The surface this nanobody covers, on an acetyltransferase from Micrococcales, centres on a helix that displays an aspartate and a histidine among threonine, methionine and alanine side chains. Neighbouring strands and a proline-rich loop form its edges.

Target sequence: MSDDLQIRALHDEGEYPQLMRVWRSAVDATHDFLTEQHRAEIEQNLSDVYLPAVKVVVAERRGRLIGFAGTDSKKLEMLFVDAEYRGGGIGSTLLDHVMAAHGVTSVDVNAHNEQAVGFYRRAGFTVTGRSATDDDGRPYPLLHMTVEKQSRPPTDPSNRGSDLDRPAGASQETR

Starting nanobody: EVQLVESGGGLVQAGGSLRLSCVASGIILRGKAMAWYRQPPGNERDWVATINGGVTTYADSVKGRFTVSRDNAKNTLYLQMNSLEPEDTATYYCWDVRRQIWGQGTLVTVSS

A model of the two together, with the target as the first chain:
């Protein structure tokens, strides 16, 4: 079907070239705060270092990957949409999926990227901290943004060894 | 205030079917990102399915057996569960993704 957007996990590393194309499309379409040298360094490490370090979800339409999100635990590490498909809600759909399926509650955003900050604010994230450098120590200031839980705490689906909501022997509570 | 109320749980034999409902008040569900979670006895809550506009996604363990849908006129989210297995026994919750609001839960017990 021509407008069927599908959200799914990445199949395997064989799909990395498509993710790199989506990344390059997204980055080339913005007035990028990164120098060309820094973009080349990121691109060179994308398949070998950055993508293997995250859980990847892709947006697919008509057999073509047009967006992806990468998460580590409850943190959104990457969110990119092919520039040709921007404005169609694909970024929001990816974000909502990883918030639900991966339990994402935080993201770090370059403080100068006003469009991204606005995107996450509209999704309910608020600034809760700030760093003067990025995770690699480069002088790119970051805003730490989080979303707060609103009702009964859910069981946290994190696999970080959290013991929240692990009752001893409770599997027979109601049989 | 926003409230989500699940219903339709109960005891069912393996291989059977149930349809869960989640009725929303204080919010209009049309177009919202909504999800179903479940918490098996003695375990953490697991994501089951998400619906966002016309896009649905499913955990691998339920893919092909469960269908999430919504009826905008009734402001209700549904989870159709077919081919139920004992491992599907859990309390099921609906959840508003953006507001981070949980429903009250409805218990499903699948007997072997």
């Amino acid at each position: 079907m021509s407008d069927d957007l599908q959200i799914r996990a990445l199949h395997d590393e064989g799909e990395y070239p498509q993710l790199m194309r989506v990344w390059r499309s997204a980055v080339d379409a913005t007035h990028d705060f990164l120098t060309e040298q820094h973009r080349a360094e990121i691109e060179q490490n994308l398949s070998d270092v950055y993508l293997p370090a995250v859980k990847v979800v892709v947006a697919e339409r008509r057999g073509r990957l047009i967006g992806f999100a990468g998460t580590d635990s409850k943190k959104l590490e990457m969110l990119f949409v092919d520039a040709e498909y921007r404005g169609g809600g694909i970024g929001s759909t990816l974000l909502d999926h990883v918030m639900a399926a991966h339990g994402v509650t935080s993201v770090d955003v370059n403080a100068h990227n006003e469009q991204a900050v606005g995107f996450y604010r509209r999704a309910g994230f608020t600034v809760t901290g700030r760093s003067a450098t990025d995770d690699d120590g480069r002088p790119y200031p970051l805003l730490h943004m989080t979303v707060e839980k609103q009702s009964r705490p859910p069981t946290d689906p994190s696999n970080r060894g959290s013991d929240l909501d692990r009752p001893a022997g409770a599997s027979q509570e109601t049989r | 205030e926003v409230q989500l109320v699940e219903s339709g749980g109960g005891l069912v034999q393996a291989g059977g079917s149930l349809r869960l409902s989640c009725v929303a008040s204080g919010i209009i569900l049309r177009g919202k990102a909504m999800a179903w979670y479940r918490q098996p006895p003695g375990n953490e809550r697991d994501w089951v399915a998400t619906i966002n506009g016309g896009v649905t996604t499913y955990a691998d363990s339920v893919k092909g057996r469960f269908t999430v849908s919504r009826d905008n006129a009734k402001n209700t989210l549904y989870l159709q569960m077919n081919s139920l297995e004992p491992e599907d026994t859990a309390t099921y919750y609906c959840w508003d993704v953006r507001r981070q609001i949980w429903g009250q839960g409805t218990l499903v017990t699948v007997s072997s």

Residues are numbered sequentially along each chain, not by an antibody scheme. All structures and binding outcomes here are computational estimates, and none has been measured. Each variant is compared with the parent sequence, the best design up to that point.

What happens when the binder's CDR1 takes the mutation isoleucine 28 to threonine, at a position with no lasting hold on the target? The variant is predicted to bind much more tightly and becomes the parent sequence. Thr28 makes no stable contact either, but the nanobody settles differently: its Val55 reaches target Ile7, while its Trp102 loses a backbone hydrogen bond to target Ser151 and contact with target Pro154. The effect may be indirect, perhaps through the shape of the loop.

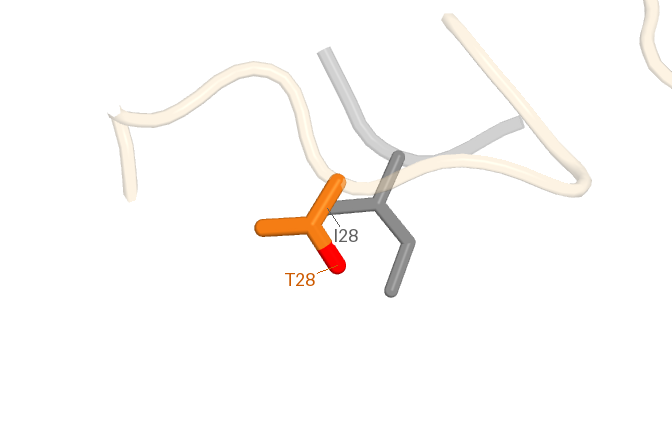
Isoleucine 28 to threonine, with the old side chain gray and the new one orange; target residues, blue in close-ups, are too distant to appear here. Dashes in these pictures mark polar contacts in a single prediction; the description keeps to bonds found in a majority of the models.

Binder Thr57, in CDR2, lies against target Ile7 and His97 and hydrogen bonds to the histidine, so what does threonine 57 to isoleucine do? Computed binding goes down, and threonine stays. Isoleucine touches the same residues but has no hydroxyl for the hydrogen bond, and binder Val55 parts from target Ile7. Extra hydrocarbon apparently cannot replace that polar link.

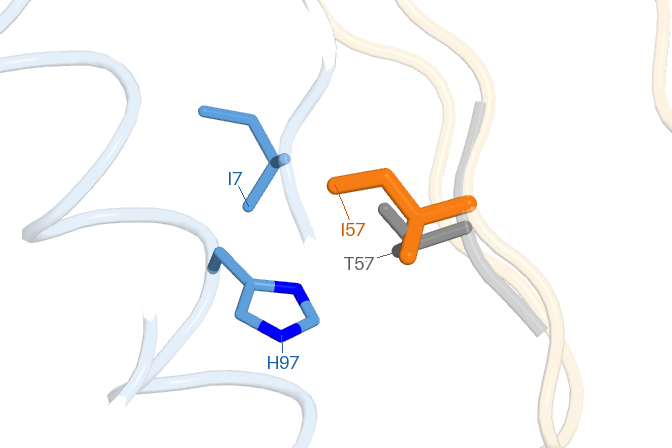
Threonine 57 to isoleucine, beside target Ile7 and His97.

How does glycine 54 to aspartate fare, at a CDR2 position that does not steadily touch the target? The predicted effect is positive, and Asp54 is carried forward. The binder repositions, yet the aspartate finds no regular partner, so the contacts leave this gain unexplained.

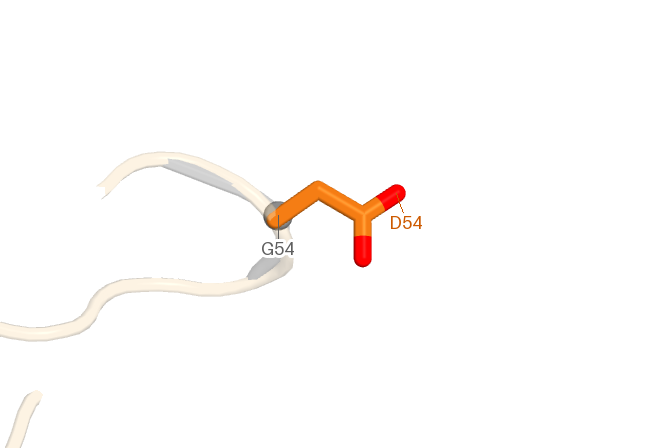
Glycine 54 to aspartate, with the old binder laid onto the new pose and no target residue near enough to draw.

In CDR3, binder Val97 rests against target Asp96 and Met99. What follows from valine 97 to asparagine? The mutation is expected to hurt badly and is dropped. No reliable placement of the binder emerges, so its new contacts cannot be read. A plausible cause is that a polar amide, which gives up water reluctantly, suits the space beside the methionine less well than valine's methyl groups.

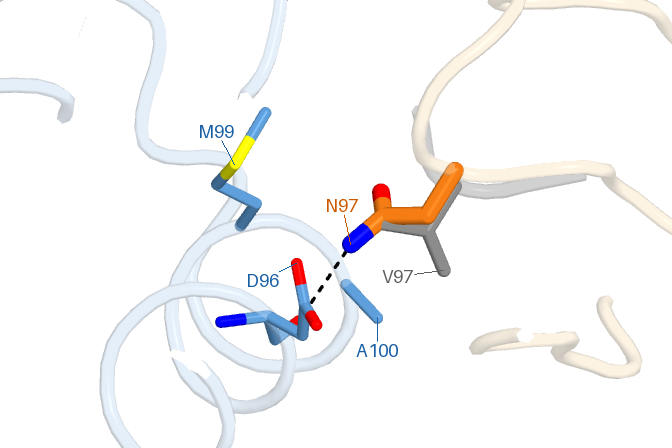
Valine 97 to asparagine, with target Asp96, Met99 and Ala100.

Does aspartate 54 to threonine matter, given that this binder aspartate has no steady partner on the target? Predicted binding is about the same, and the parent sequence keeps Asp54. Threonine is just as unengaged, which suggests that a negative charge is not required here.

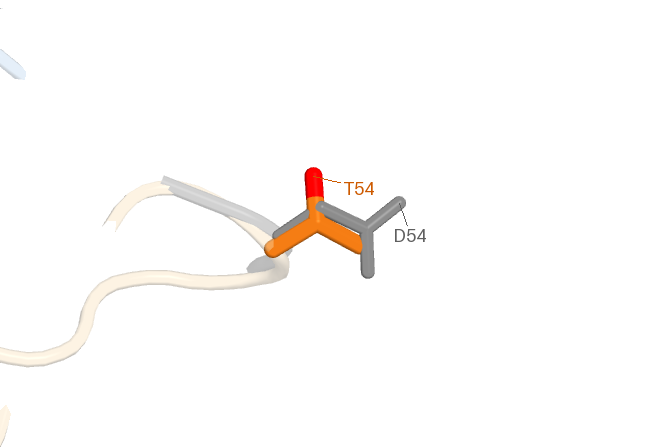
Aspartate 54 to threonine, with no target residue close enough to show.

Binder Thr50, in CDR2, only grazes target Ala100. What comes of threonine 50 to tryptophan? This variant is predicted to bind more weakly and is set aside. The large ring spreads over target Thr93, Asp96, His97 and Ala100 and hydrogen bonds to the backbone of Asp96. However, the binder moves, and its Asn52 loses a hydrogen bond to that aspartate. The added contact probably comes at the expense of the existing fit.

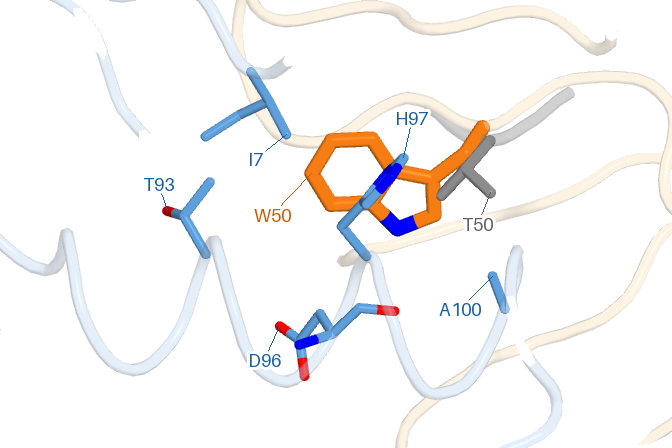
Threonine 50 to tryptophan, among target Ile7, Thr93, Asp96, His97 and Ala100.

And what of asparagine 52 to serine, which alters the very CDR2 residue that makes that hydrogen bond to target Asp96? It is predicted to improve binding, and Ser52 joins the parent sequence. Serine keeps the bond and also nestles against target Thr93 and Asp96, although binder Arg98 loses its close packing with Asp96 while retaining the salt bridge. The shorter side chain may let the loop sit more snugly on the helix.

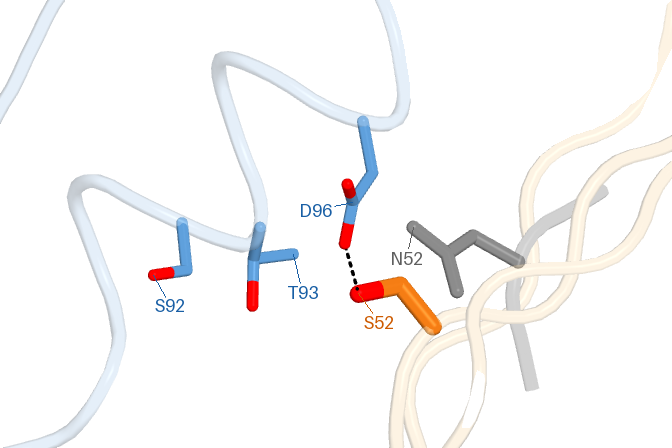
Asparagine 52 to serine, next to target Ser92, Thr93 and Asp96.

What is the effect of valine 97 to glutamate, where the binder's valine meets target Asp96 and Met99? Computed binding falls sharply, so valine remains. Glutamate still reaches both residues but brings its negative charge close to the aspartate's. The binder shifts, separating its Arg45 from target Pro153, its Val55 from target Leu5 and its Trp95 from target Met99. Repulsion likely contributes, though neutral asparagine also fares badly, pointing to a broader need for a nonpolar side chain.

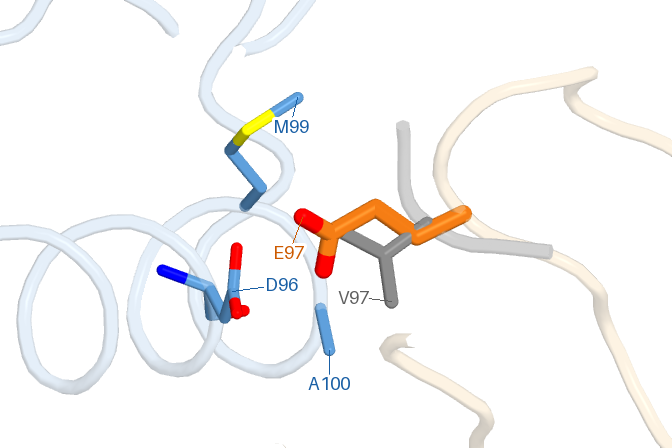
Valine 97 to glutamate, with target Asp96, Met99 and Ala100.

The methyl group of binder Ala33, in CDR1, sits against target Asp96. How does the interface respond to alanine 33 to isoleucine? The predicted effect is strongly negative, and the mutation is discarded. The modelled complex is too uncertain to assign contacts, but a bulky, branched side chain may simply lack room so near the helix.

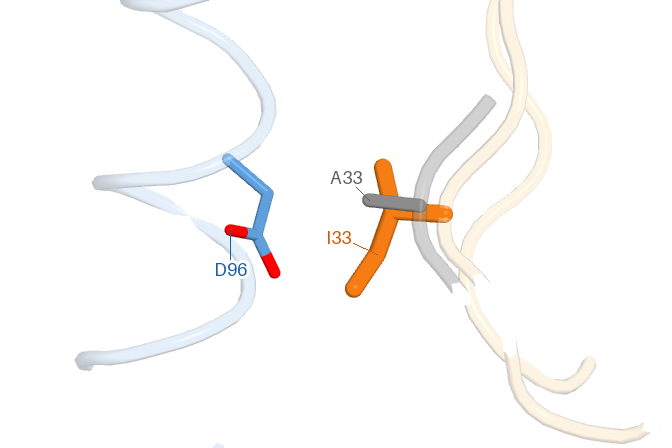
Alanine 33 to isoleucine, facing target Asp96.

With Ser52 in place and binder Asp54 still free of lasting target contact, what does the reversal, aspartate 54 to glycine, bring? Computed binding is essentially unchanged, and Asp54 is retained. Glycine does not engage the target either. The earlier advantage of aspartate may therefore depend on the surrounding sequence, or partly reflect variation in the predictions.

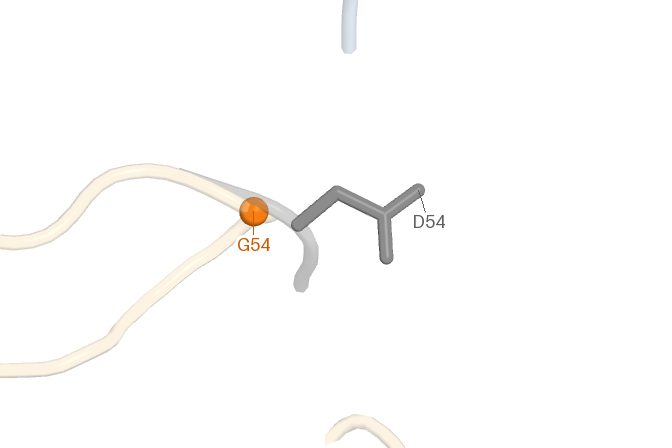
Aspartate 54 to glycine, with no target residue within drawing distance.

Binder Arg98, in CDR3, forms a salt bridge with target Asp96 and leans on target Ala123. Where does arginine 98 to tyrosine lead? It is predicted to impair binding, and arginine stays. Tyrosine hydrogen bonds to target Asp96 and touches that residue, Met99 and Ala123. As the binder adjusts, its Arg45, Tyr93 and Val97 lose touch with target Pro153, Pro154 and Asp96, respectively. A neutral hydroxyl on a rigid ring seems a poor substitute for a flexible, positively charged partner.

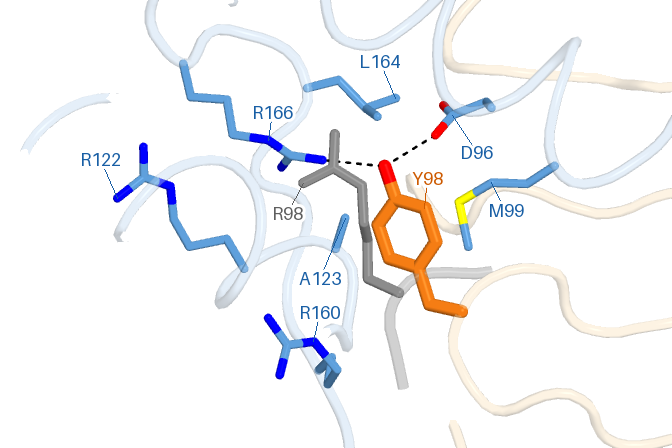
Arginine 98 to tyrosine, with target residues including Asp96, Met99, Arg122 and Ala123.

What about valine 55 to proline, at the CDR2 position that fits against target Leu5, Ile7 and Thr93? The variant is predicted to bind more weakly and is not kept. Proline holds on to target Leu5 and Thr93 but misses Ile7. Its ring probably matches this largely nonpolar patch less well, and may also constrain the loop's backbone.

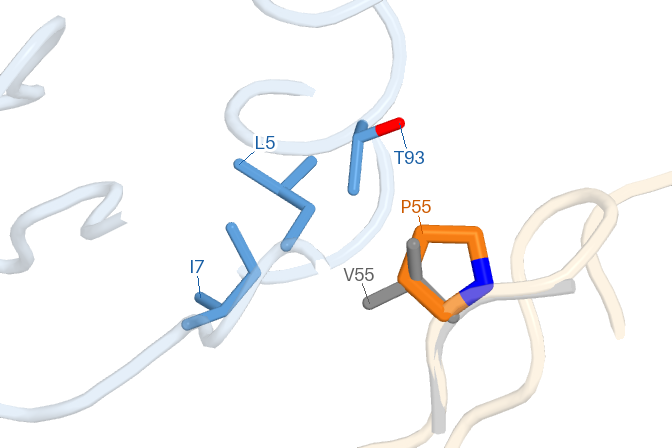
Valine 55 to proline, against target Leu5, Ile7 and Thr93.

How does an aromatic ring do on the same patch of target Leu5, Ile7 and Thr93, with valine 55 to phenylalanine? This mutation is expected to hurt, leaving the parent sequence as it is. The ring touches target Ser2, Leu5 and Thr93 but not Ile7, and binder Val97 comes away from target Asp96. Phenylalanine may be too large to settle where valine does.

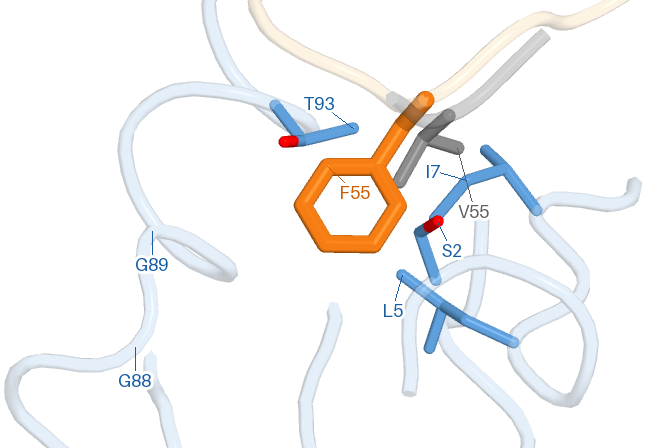
Valine 55 to phenylalanine, with target residues including Ser2, Leu5, Ile7 and Thr93.

Binder Ile101, in CDR3, lies alongside Gln150 in the target's loop. Does isoleucine 101 to leucine make a difference? The predicted effect is roughly neutral, and isoleucine is kept. Leucine merely brushes target Ser151, which suggests that the contact with Gln150 contributes little.

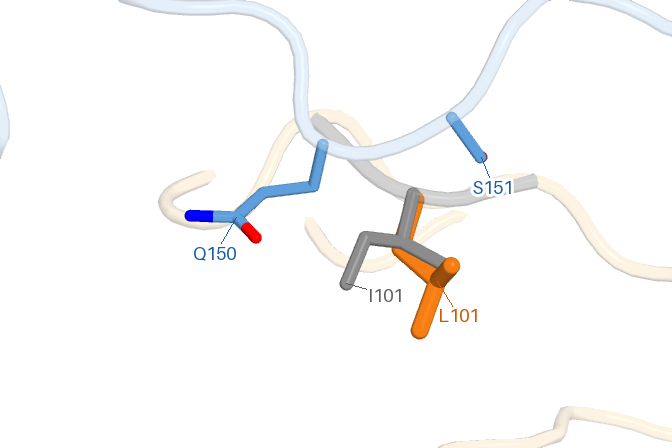
Isoleucine 101 to leucine, near target Gln150 and Ser151.

What results from alanine 33 to histidine, which puts a polar ring where the binder's methyl group touches target Asp96? Computed binding drops steeply, and alanine stays. Histidine does contact the aspartate and hydrogen bond to it, but the binder is displaced: its Arg45 leaves target Pro153, its Trp95 leaves target Met99 and its Gln100 leaves target Lys149. Since nonpolar isoleucine and polar histidine both fare so poorly, size is the likely problem.

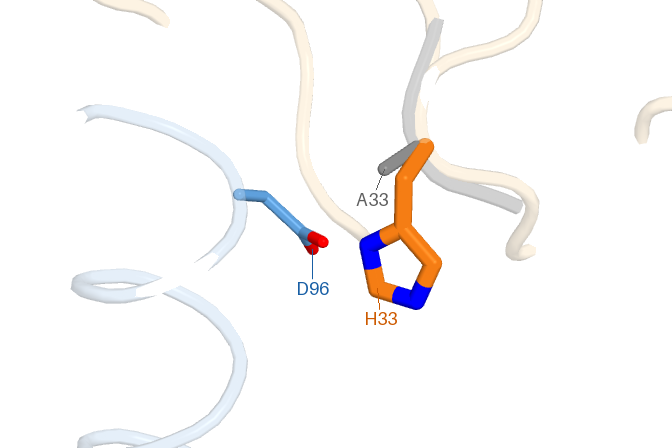
Alanine 33 to histidine, facing target Asp96.

How does the binder take isoleucine 101 to proline, at its point of contact with target Gln150? The mutation is predicted to impair binding and is left behind. Proline only skims target Gln172, and in the altered pose binder Trp95 loses target Met99 and Ala100, while binder Gln100 loses target Val147. Because leucine is tolerated, the cost probably comes from proline's restricted backbone and missing amide hydrogen, which could reshape CDR3.

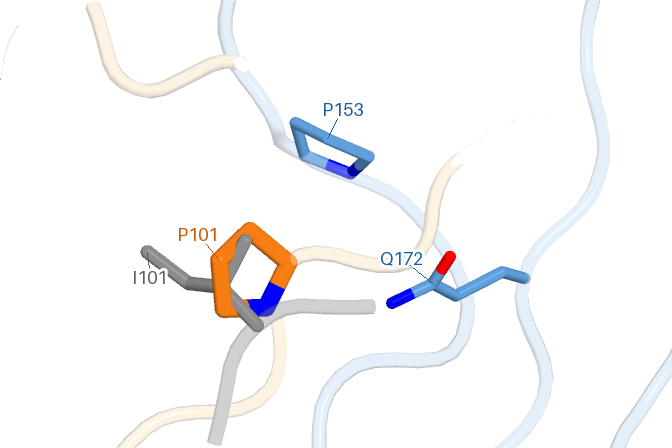
Isoleucine 101 to proline, with the old binder laid onto the new pose and target Pro153 and Gln172 drawn.

What does valine 55 to methionine do, placing a flexible chain where the binder meets target Leu5, Ile7 and Thr93? The predicted effect is negative, and valine is retained. Methionine touches all the same residues, so contacts alone do not explain the loss. Taken with proline and phenylalanine, it suggests a preference for valine's compact, branched shape.

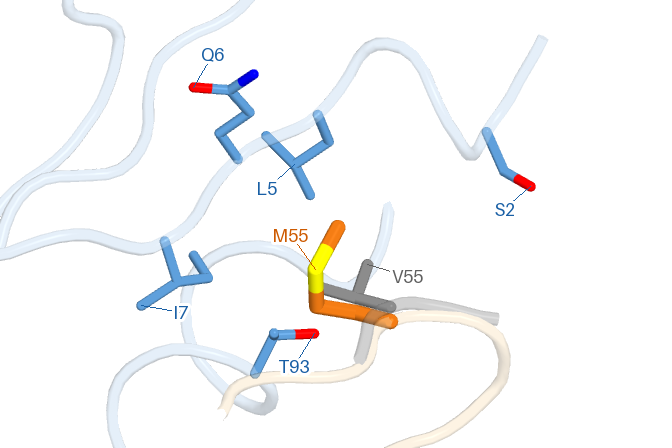
Valine 55 to methionine, among target Ser2, Leu5, Gln6, Ile7 and Thr93.

The best design overall combines isoleucine 28 to threonine, glycine 54 to aspartate and asparagine 52 to serine. It is predicted to bind much more tightly than the starting nanobody, and its interface is modelled with confidence.

Final sequence: EVQLVESGGGLVQAGGSLRLSCVASGITLRGKAMAWYRQPPGNERDWVATISGDVTTYADSVKGRFTVSRDNAKNTLYLQMNSLEPEDTATYYCWDVRRQIWGQGTLVTVSS

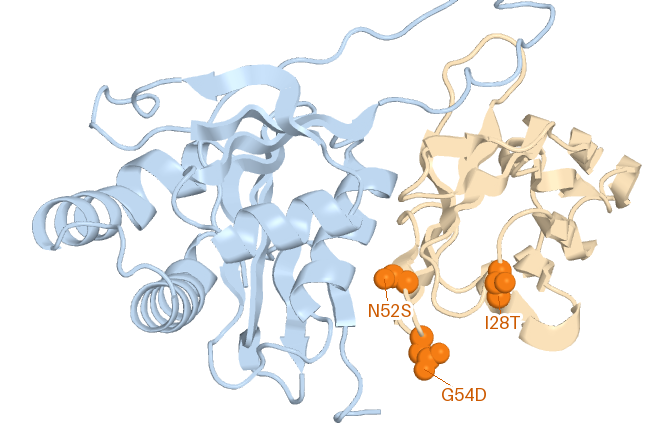
The whole final complex, with the target pale blue, the binder pale orange and the side chains that differ from the start as orange spheres.

What, then, does this target want from a binder? The predictions favor a close fit around target Asp96: a short hydrogen bond donor at binder position 52, a positive charge at 98, a very small side chain at 33 and a compact nonpolar one at 97. Nearby, they favor valine at binder position 55, against target Leu5, Ile7 and Thr93, and a hydroxyl at 57 for target His97. Binder Tyr37, Trp47 and Trp95 cover the helix around target Ala100, and binder Arg45, Tyr93 and Trp102 meet the loop's prolines, though no variant tests these positions.

Away from direct contact, threonine is strongly favored over isoleucine at binder position 28, while 54 accepts several residues. In the binder, the predictions argue against bulk at 33 or 50, polar or acidic groups at 97, longer side chains at 55 and proline at 55 or 101. A new hydrogen bond to the central aspartate is not expected to help when making it disturbs the rest of the interface.